Substitution analysis of a minibinder against crystallin, zeta (quinone reductase)-like 1

The target is crystallin, zeta (quinone reductase)-like 1.

Target sequence: MKGLYCKPGDQEDVKFVLQETSLPTNIGNHQVKVQVKSCALSPVDFKMYEDLKLEKEHVPVGREIAGVVLQVGPKVMFFQPDDEVVGILPLDAEQSGLCSVVLIDEFNLVPKPEKVSWFEAAAVIKDGLRAYTALHTLARMAAGQTVLVLDGASPFGVLAIQLAHYHGVKVLATALSPEDQKFLQELRPNVARVIRLWDAKEDLVDSCLEETGGLGVDIIVDSGVRLYDEEPEAQTKQPHKHDLLTLLSVGGHWVTTEQHLQLDPPDSHILFLKAASLSFLNDEVWTVSRAKQGRYLHILKDVMNKLCMGTFRPQMEHPVPLYEATVSMEMVQRKQVRKRIVVKL

Starting binder sequence: NERLRELKRKASPENEYARRAIFYLEKAVKAYEKRKAVVDSGDDSERNYRVAAFYKRKTLYSVMSVVYYARKSKSKYAKEIIDLALEYL

Computed backbone of the complex, before any changes:
């Protein structure tokens, strides 16, 4: 059977290759053999290797899977053959989820609701986990607060907006293009304000103050941050860290996706004066800690329930066959798609 | 402001900290002008009072950054950059 892998490319980028692969003969005590029906494509699958320029061959990609249980290991407690499941392979998995069959620990799986499609489940499970982590675990979102979601039309941004609305939180969202603006304006429930970062006439700070009556925002979830003092270019729509810091209300929470964020003393001083907090959004921590396993599975079940109920309504491309996965992942690598791509198997 | 434009031309080529100091000076001026516009509108609403207060604080935060980076730059224009920034407080 074939699976998708990456390897060092000609330049600093990785390349994607379909390879013959086989499963181990024996199923571990807590492993589940899954016939994969769908697997989503994510930049997280290869980004670490690309950013650090690692020279490792045959790195598996594809982690967000949905499928049917074929066989269970001797000590598996939660699943049986023919169960429909969805889960996330750990970052250090040796197997590709972009393959017809995979082995996965039962503690990385939850039931797929019957009414949820394979493709929706795979597309949402990780972005939903990420939204829950950002807003509940890190920001401790509460009804009546106001949240600013940067790049609101992204796959993650849409779920973050939908989660915040479900919990009675006022949402301000930024749009990076006229198309994203139109999409966000059509969301129901309506976001309180769509801030047009693509429009030179609109200012992020002014718009947030106008919408909050001068109070600022309680939670910021960013989509990258401009760190240094270059003037904004038309194509660069990331807000400067200083503007985000000043927009925080007293006691506010900044949830950042910028793993290389550097704060200088005057930046930290603003946080001090506001009694504010900064958190780094890394939902991979759930897959590395067994102490939180029950909480992790609860979150994944909650994500599937919200998908089933229509609370989460993801943005997806039409599913693609495995033989197109190499080209599709190259599009993800080049940031050429704004919706989740799911491979059907 | 002609003084700001001249300082930007003279100091920005020196190093990245000088460029950062100028960037935050520009932010301070912008925040000051935003506050002035709200005050000059004549709207005495509580909302506009809060917006004016916000921009007053943003001016202060920007000036704090100017001082830090101007000093770190070791620019021969550092004192002049700081002095100009302080005029907006």
């Amino acid at each position: 059977m074939k699976g998708l892998y990456c390897k060092p490319g000609d330049q600093e980028d990785v390349k994607f290759v379909l390879q013959e692969t086989s499963l181990p003969t024996n199923i571990g005590n807590h492993q589940v053999k899954v016939q994969v029906k769908s697997c989503a494509l994510s930049p997280v699958d290869f980004k670490m290797y690309e950013d650090l320029k690692l020279e490792k061959e045959h790195v598996p990609v594809g982690r967000e899977i949905a499928g049917v249980v074929l066989q269970v290991g001797p000590k598996v407690m939660f699943f049986q053959p023919d169960d429909e499941v969805v889960g996330i392979l750990p970052l250090d998995a040796e197997q590709s989820g972009l393959c017809s069959v995979v082995l996965i620990d039962e503690f990385n799986l939850v039931p797929k609701p019957e009414k949820v499609s394979w493709f929706e489940a795979a597309a949402v499970i990780k972005d939903g986990l990420r939204a829950y982590t950002a807003l509940h675990t890190l920001a401790r979102m509460a009804a009546g607060q106001t949240v600013l979601v940067l790049d609101g039309a992204s796959p993650f941004g849409v779920l973050a907006i939908q989660l915040a609305h479900y919990h009675g939180v006022k949402v301000l969202a930024t749009a990076l293009s006229p198309e994203d603006q139109k999409f966000l304006q059509e969301l129901r429930p309506n976001v309180a304000r769509v801030i047009r970062l693509w429009d030179a006439k609109e200012d992020l700070v002014d718009s947030c103050l106008e919408e909050t009556g001068g109070l600022g925002v309680d939670i910021i979830v960013d989509s990258g941050v401009r760190l240094y003092d270059e003037e904004p270019e038309a194509q660069t729509k990331q807000p400067h860290k200083h503007d985000l810091l000043t927009l925080l209300s007293v006691g506010g929470h900044w949830v950042t996706t910028e793993q290389h964020l550097q704060l200088d003393p005057p930046d930290s001083h603003i946080l001090f004066l506001k009694a504010a907090s900064l958190s780094f959004l890394n939902d991979e921590v759930w897959t590395v800690s067994r102490a939180k396993q029950g909480r992790y599975l609860h979150i994944l079940k909650d994500v599937m329930n919200k998908l089933c109920m229509g609370t989460f309504r993801p943005q997806m491309e039409h599913p693609v066959p495995l033989y197109e996965a190499t080209v599709s992942m190259e599009m993800v690598q080049r940031k050429q798609v704004r919706k989740r791509i799911v491979v059907k198997l | 402001n002609e003084r700001l434009r001249e300082l930007k031309r003279k100091a920005s080529p020196e190093n990245e900290y000088a460029r950062r100091a100028i960037f935050y000076l520009e932010k301070a001026v912008k925040a000051y002008e935003k506050r002035k516009a709200v005050v000059d509108s004549g709207d005495d609403s509580e909302r506009n009072y809060r917006v004016a207060a916000f921009y007053k604080r943003k001016t202060l935060y920007s000036v704090m950054s100017v001082v830090y980076y101007a000093r770190k730059s070791k620019s021969k224009y550092a004192k002049e950059i700081i002095d100009l920034a302080l005029e907006y407080l």

Every structure described here, and every gain, loss or lack of change in binding, is computed rather than measured.

The first candidate introduces Y24K and Y68K into the starting design, the initial reference. Binder Tyr24 lies against target His240 and His242, and binder Tyr68 against target Asp264, Pro265 and Pro266. The pair leaves a much weaker predicted binder. No reliable binding arrangement emerges, so the new contacts are unknown. Flexible, charged lysines are probably poor replacements for flat rings resting on histidine and proline.

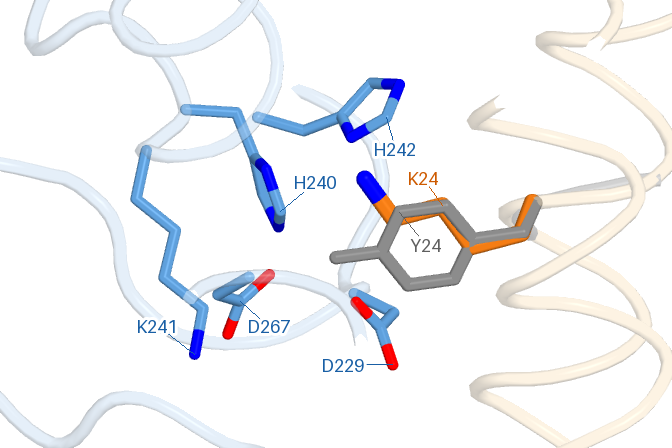
Y24K is overlaid on the reference pose near target His240 and His242, with the old side chain gray, the new one orange and target residues blue. Throughout, dashed lines are the polar contacts of just the one model drawn; the text goes by what most predictions agree on, which may be fewer bonds.

The next candidate combines K30L and Y68M. Binder Lys30 forms a salt bridge with target Asp203, while Tyr68 covers the target's Pro265 and Pro266. In this variant, the modelled interaction is greatly weakened, and the binder cannot be placed with confidence. Leucine cannot pair with a carboxylate and methionine lacks a ring, so either substitution could be responsible.

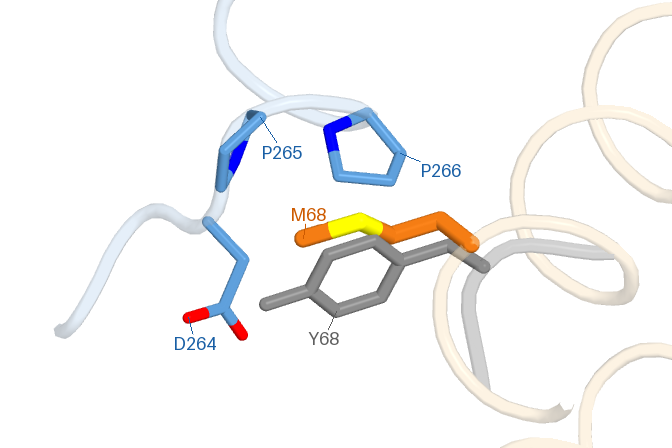
Y68M is shown beside target Asp264, Pro265 and Pro266.

R20W, F23K, S62H and M64Y are applied together. Binder Arg20 rests on target Tyr228, Phe23 on target Asp229 and His240, and Met64 on target His269, while Ser62 hydrogen-bonds to target His242. For the complex, this is predicted to be a strongly affinity-reducing change. No dependable structure results. Added bulk at binder positions 20, 62 and 64 may crowd the interface, or the missing ring at 23 may matter.

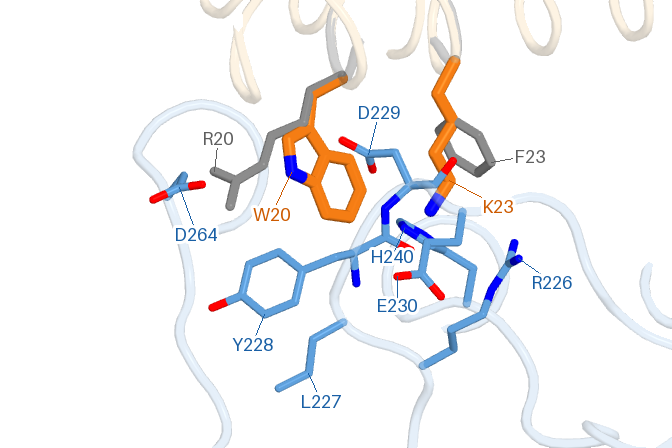
R20W and F23K are overlaid on the reference pose near target Tyr228, Asp229 and His240.

Another candidate carries F23W, Y24W, R47L and R50L. Binder Phe23 and Tyr24 both meet target His240, and binder Arg47 and Arg50 hydrogen-bond to the target backbone at Glu210 and Gly213, respectively. With these substitutions applied, binding is expected to be sharply reduced. The binder's position becomes uncertain. Leucine side chains cannot donate those hydrogen bonds, and adjacent tryptophans may be too bulky, but the effects cannot be separated.

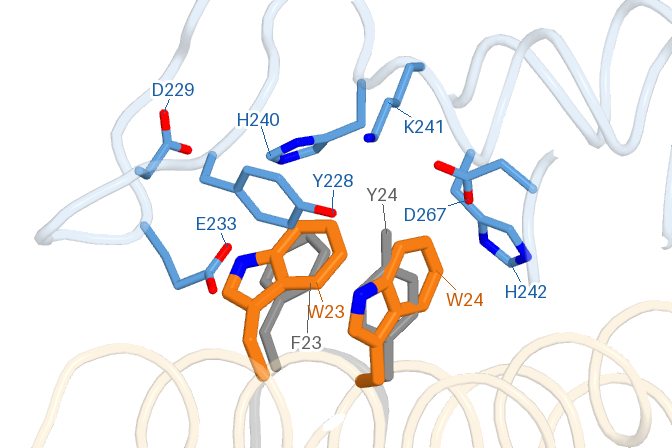
F23W and Y24W are shown near target Tyr228, Asp229, His240 and His242.

K27V and K30F alter the binder's second helix. Lys27 lies along target His242 and pairs with target Asp243, and Lys30 pairs with target Asp203. The substitutions leave a far weaker binder in the prediction, with no trustworthy bound geometry. A likely reason is that hydrophobic side chains cover these aspartates without compensating their charge.

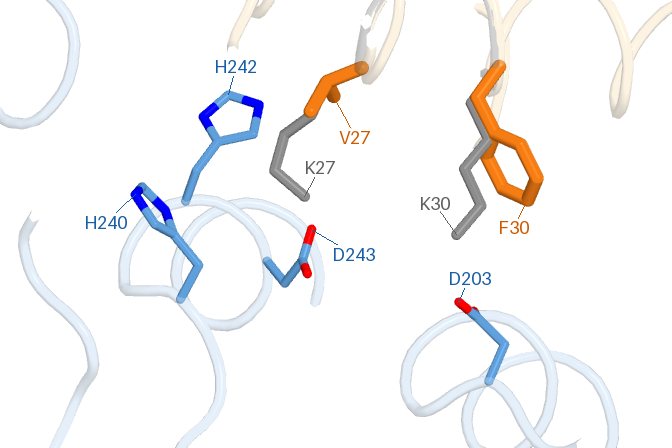
K27V and K30F are overlaid on the reference pose near target Asp203, His242 and Asp243.

V51F, L60M, Y61E and L86E come next. Binder Val51 only grazes target Gly214, Leu60 and Leu86 make no lasting contact, and Tyr61 lies across target Thr246, Ile270, Leu273 and Lys274. In this variant, the computed interaction is strengthened, and the candidate becomes the reference. Phe51 settles against target Leu209, Gly213 and Gly214, while Glu61 retains target Ile270 and forms a salt bridge with target Lys274. Met60 brushes target Leu273, and binder Glu86 makes no steady contact. Nearby packing shifts: binder Met64 gains target Leu273, for example, and Phe54 loses target Leu247. The new ring plausibly helps by covering backbone that the glycines leave accessible, although no substitution is tested alone.

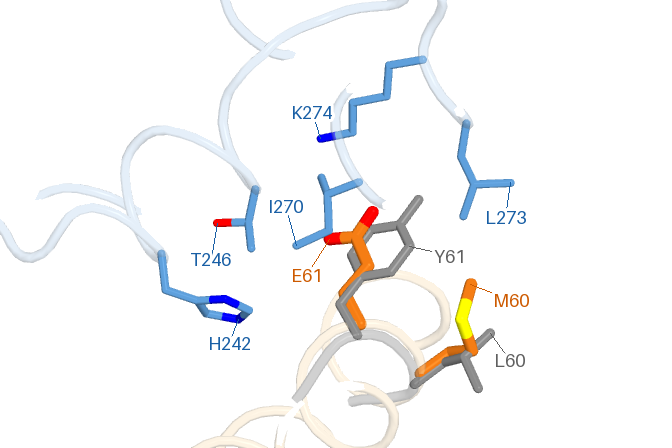
Y61E and L60M are shown with target Thr246, Ile270, Leu273 and Lys274.

V38P and K76E change a helical valine and a loop lysine of the binder, neither in steady contact with the target. For the complex, the pair is computed to be affinity-reducing. Neither new residue engages the target, though binder Arg19 and Lys34 gain salt bridges to target Asp229 and Asp203, respectively. These contacts do not explain the decline; proline may disturb the helix by removing a backbone hydrogen bond.

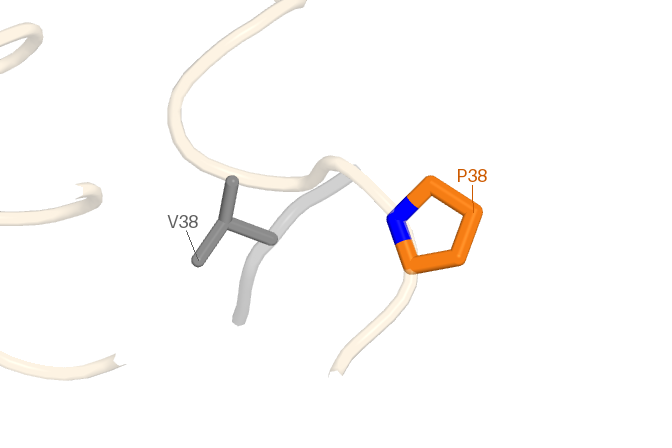
V38P is shown with the reference binder overlaid on the new pose and no target residue close enough to draw.

D44K and V67T likewise replace binder residues without lasting target contacts, in a loop and the third helix. With both applied, predicted binding is enhanced, and this candidate becomes the reference. Binder Lys44 and Thr67 make no steady contacts either, so the interface offers no direct explanation. A more positive binder might suit this acidic site at long range.

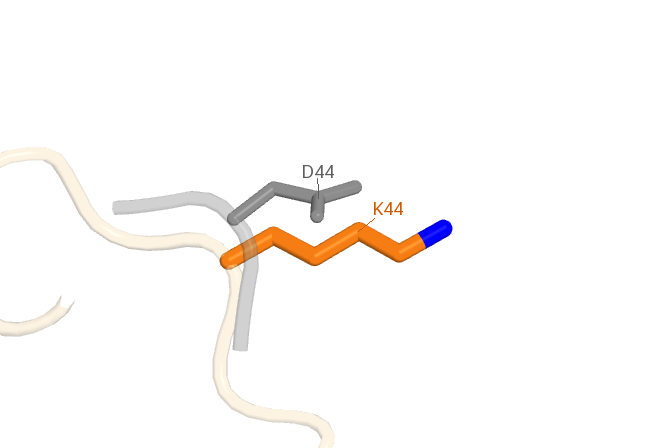
D44K is shown with no target residue in range.

R19Q, K30E, F54L and E61A are tested together. Binder Arg19 skims target Glu230, Lys30 pairs with target Asp203, Phe54 sits on target Val205, Leu209 and Thr246, and Glu61 meets target Ile270 and Lys274. The set leaves a much weaker modelled binder. No convincing complex is obtained. Glutamate at binder position 30 would face a like charge, leucine may underfill the hydrophobic patch, and alanine cannot keep the salt bridge; any of these could contribute.

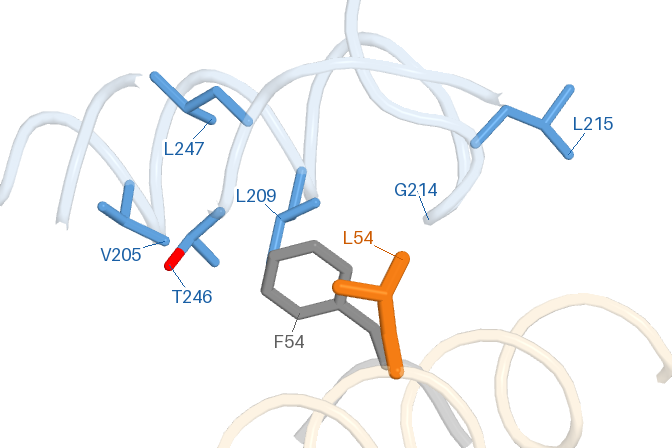
F54L is shown among target Val205, Leu209, Thr246 and Leu247.

F51E and S65D both lie in the binder's third helix. Phe51 covers target Leu209, Glu210, Gly213 and Gly214, and Ser65 abuts target Pro266. In this variant, the predicted interaction is severely weakened, and the binder sits differently on the target. Binder Glu51 has no stable partner, while Asp65 contacts and hydrogen-bonds to target Tyr228 but lies near target Asp264. Lost packing and repulsion between carboxylates probably drive the rearrangement.

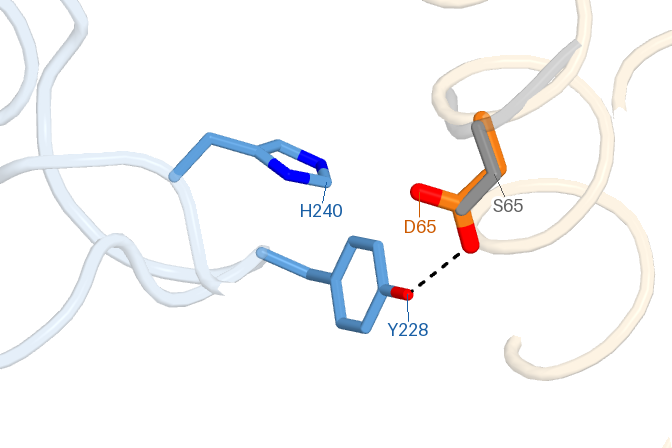
S65D is shown near target Tyr228 and His240, with the reference binder overlaid on the new pose.

The following candidate carries F23W, Y24F, K58R and S62N. Binder Phe23 contacts target Asp229 and His240, and Tyr24 target His240 and His242. Lys58 touches target Val205 and Thr246 and pairs with target Asp243, and Ser62 hydrogen-bonds to target His242. For the modelled complex, the change is roughly affinity-neutral, and the reference is kept. Both new rings reach target Tyr228, with Trp23 retaining target His240 and Phe24 target His242. Binder Arg58 keeps the salt bridge, Asn62 only brushes target His242, and Glu61 gains a hydrogen bond to target Thr246. Retaining each side chain's general character seems to allow small contact changes to balance.

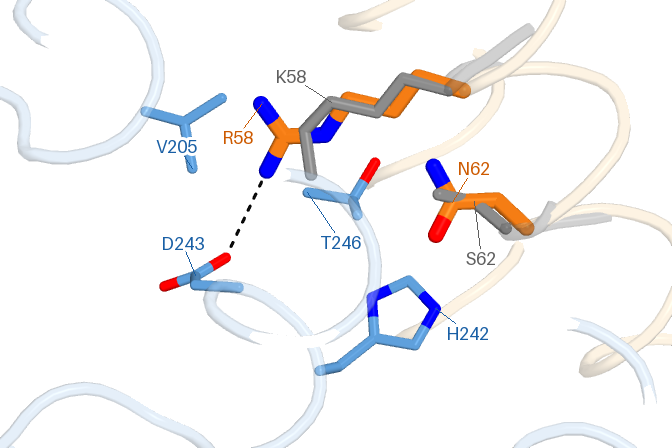
K58R and S62N are shown with target Val205, His242, Asp243 and Thr246.

T59V and M64L replace binder Thr59, which has no persistent contact, and Met64, which leans on target His269 and Leu273. With the pair applied, binding is expected to be approximately maintained, and the reference is unchanged. Leu64 keeps target His269, while binder Met60 takes over the packing against target Leu273, which may compensate for the shorter side chain.

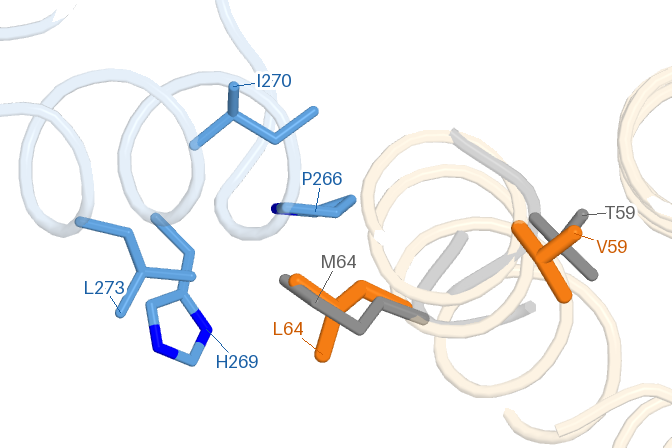
M64L and T59V are shown with target Pro266, His269, Ile270 and Leu273.

R20V, K34R, F54L and E61L form the next set. Binder Arg20 rests on target Tyr228, Lys34 pairs with target Asp206, Phe54 covers the patch around target Val205, and Glu61 pairs with target Lys274. These substitutions leave a far weaker predicted binder, whose placement is unresolved. F54L has now appeared in two strongly disfavored candidates, suggesting that the ring matters, but both also put a nonpolar aliphatic residue at binder position 61.

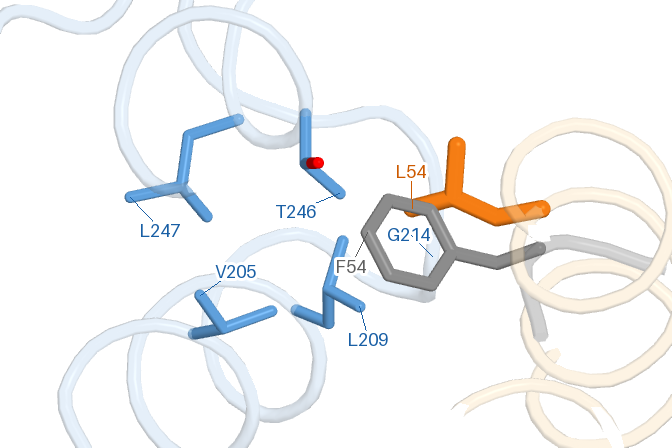
F54L is shown near target Val205, Leu209, Gly214 and Thr246.

K58A and A85G shorten two binder side chains. Lys58 lies against target Val205 and Thr246 and bridges to target Asp243, whereas Ala85 has no steady contact. In this variant, the modelled interaction is strengthened, and it becomes the reference. Ala58 just reaches target Thr246, binder Gly85 does not engage the target, and Lys34 loses its packing against target Asp206 while keeping the salt bridge. The contacts do not account for the gain. Possibly, burying lysine beside a hydrophobic patch costs more than its salt bridge returns, especially as binder Lys27 already pairs with target Asp243; a contribution from A85G cannot be excluded.

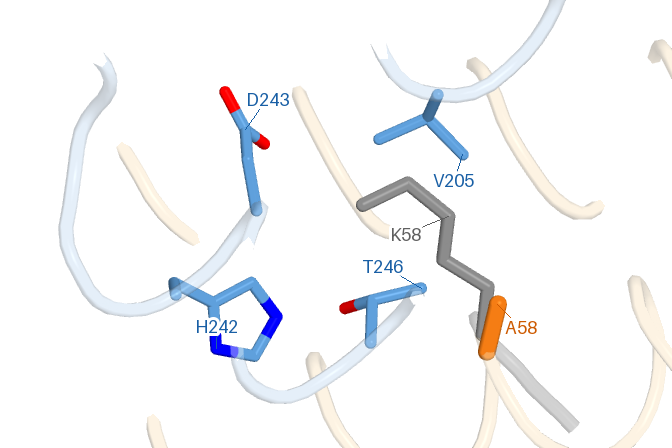
K58A is shown with target Val205, His242, Asp243 and Thr246.

F51L and Y68M replace binder Phe51, which covers target Leu209, Gly213 and Gly214, and Tyr68, which covers target Asp264, Pro265 and Pro266. For the complex, this is predicted to be a heavily affinity-reducing change, and no credible arrangement is found. Earlier designs dock with only valine at binder position 51, so loss of the tyrosine is the likelier cause, though it is not isolated.

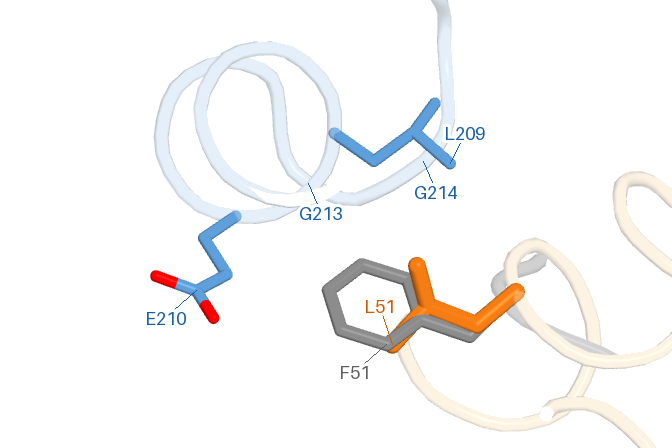
F51L is shown beside target Leu209, Glu210, Gly213 and Gly214.

E16K, E61Y, T67V and E86K are applied together. Binder Glu16 lies near the like-charged target Glu230, Glu61 meets target Ile270 and Lys274, and binder Thr67 and Glu86 lack steady contacts. With these substitutions, computed binding is essentially maintained, and the reference stands. Lys16 scarcely reaches target Glu230, and Tyr61 lies on target Thr246, Ile270 and Lys274. Broader packing may offset the lost salt bridge, which cautions against crediting Y61E for the earlier gain.

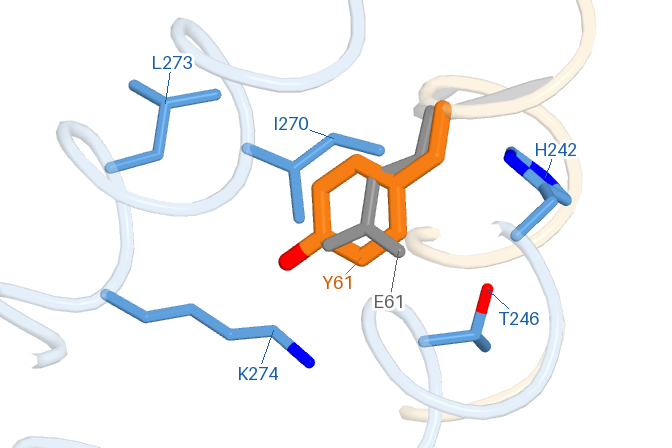
E61Y is shown with target Thr246, Ile270, Leu273 and Lys274.

The best design overall carries D44K, V51F, K58A, L60M, Y61E, V67T, A85G and L86E. It is predicted to bind far better than the starting design, with a confidently modelled interface.

Final binder sequence: NERLRELKRKASPENEYARRAIFYLEKAVKAYEKRKAVVDSGDKSERNYRFAAFYKRATMESVMSVTYYARKSKSKYAKEIIDLGEEYL

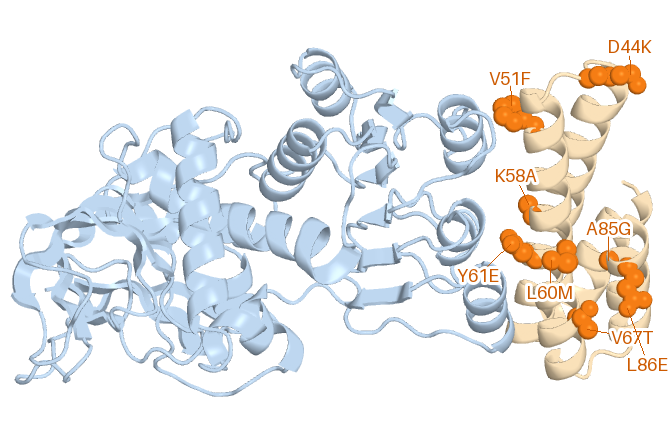
The whole final complex is shown with the target pale blue, the binder pale orange and side chains that differ from the start as orange spheres.

Taken together, the predictions favor aromatic packing from the binder's second and third helices, although every inference rests on grouped substitutions. Binder Phe51 and Phe54 cover the surface formed by target Val205, Leu209, Gly213 and Gly214, and Tyr68 covers target Pro265 and Pro266. Rings at binder positions 23 and 24 meet target His240 and His242, with some latitude in ring type. Around this packing, the predictions favor lysines at binder positions 27, 30 and 34, facing target Asp243, Asp203 and Asp206, respectively, and the best design retains hydrogen bonds from binder Arg50, Tyr55, Ser62 and Tyr69.

Binder position 58 appears well served by alanine, 61 accepts glutamate or tyrosine beside target Lys274, and 64 accepts methionine or leucine. The predictions disfavor combinations that remove the rings at binder positions 23, 24, 51, 54 or 68, strip the positive charge from 27 or 30, put carboxylates at 51 and 65, or place proline within the second helix.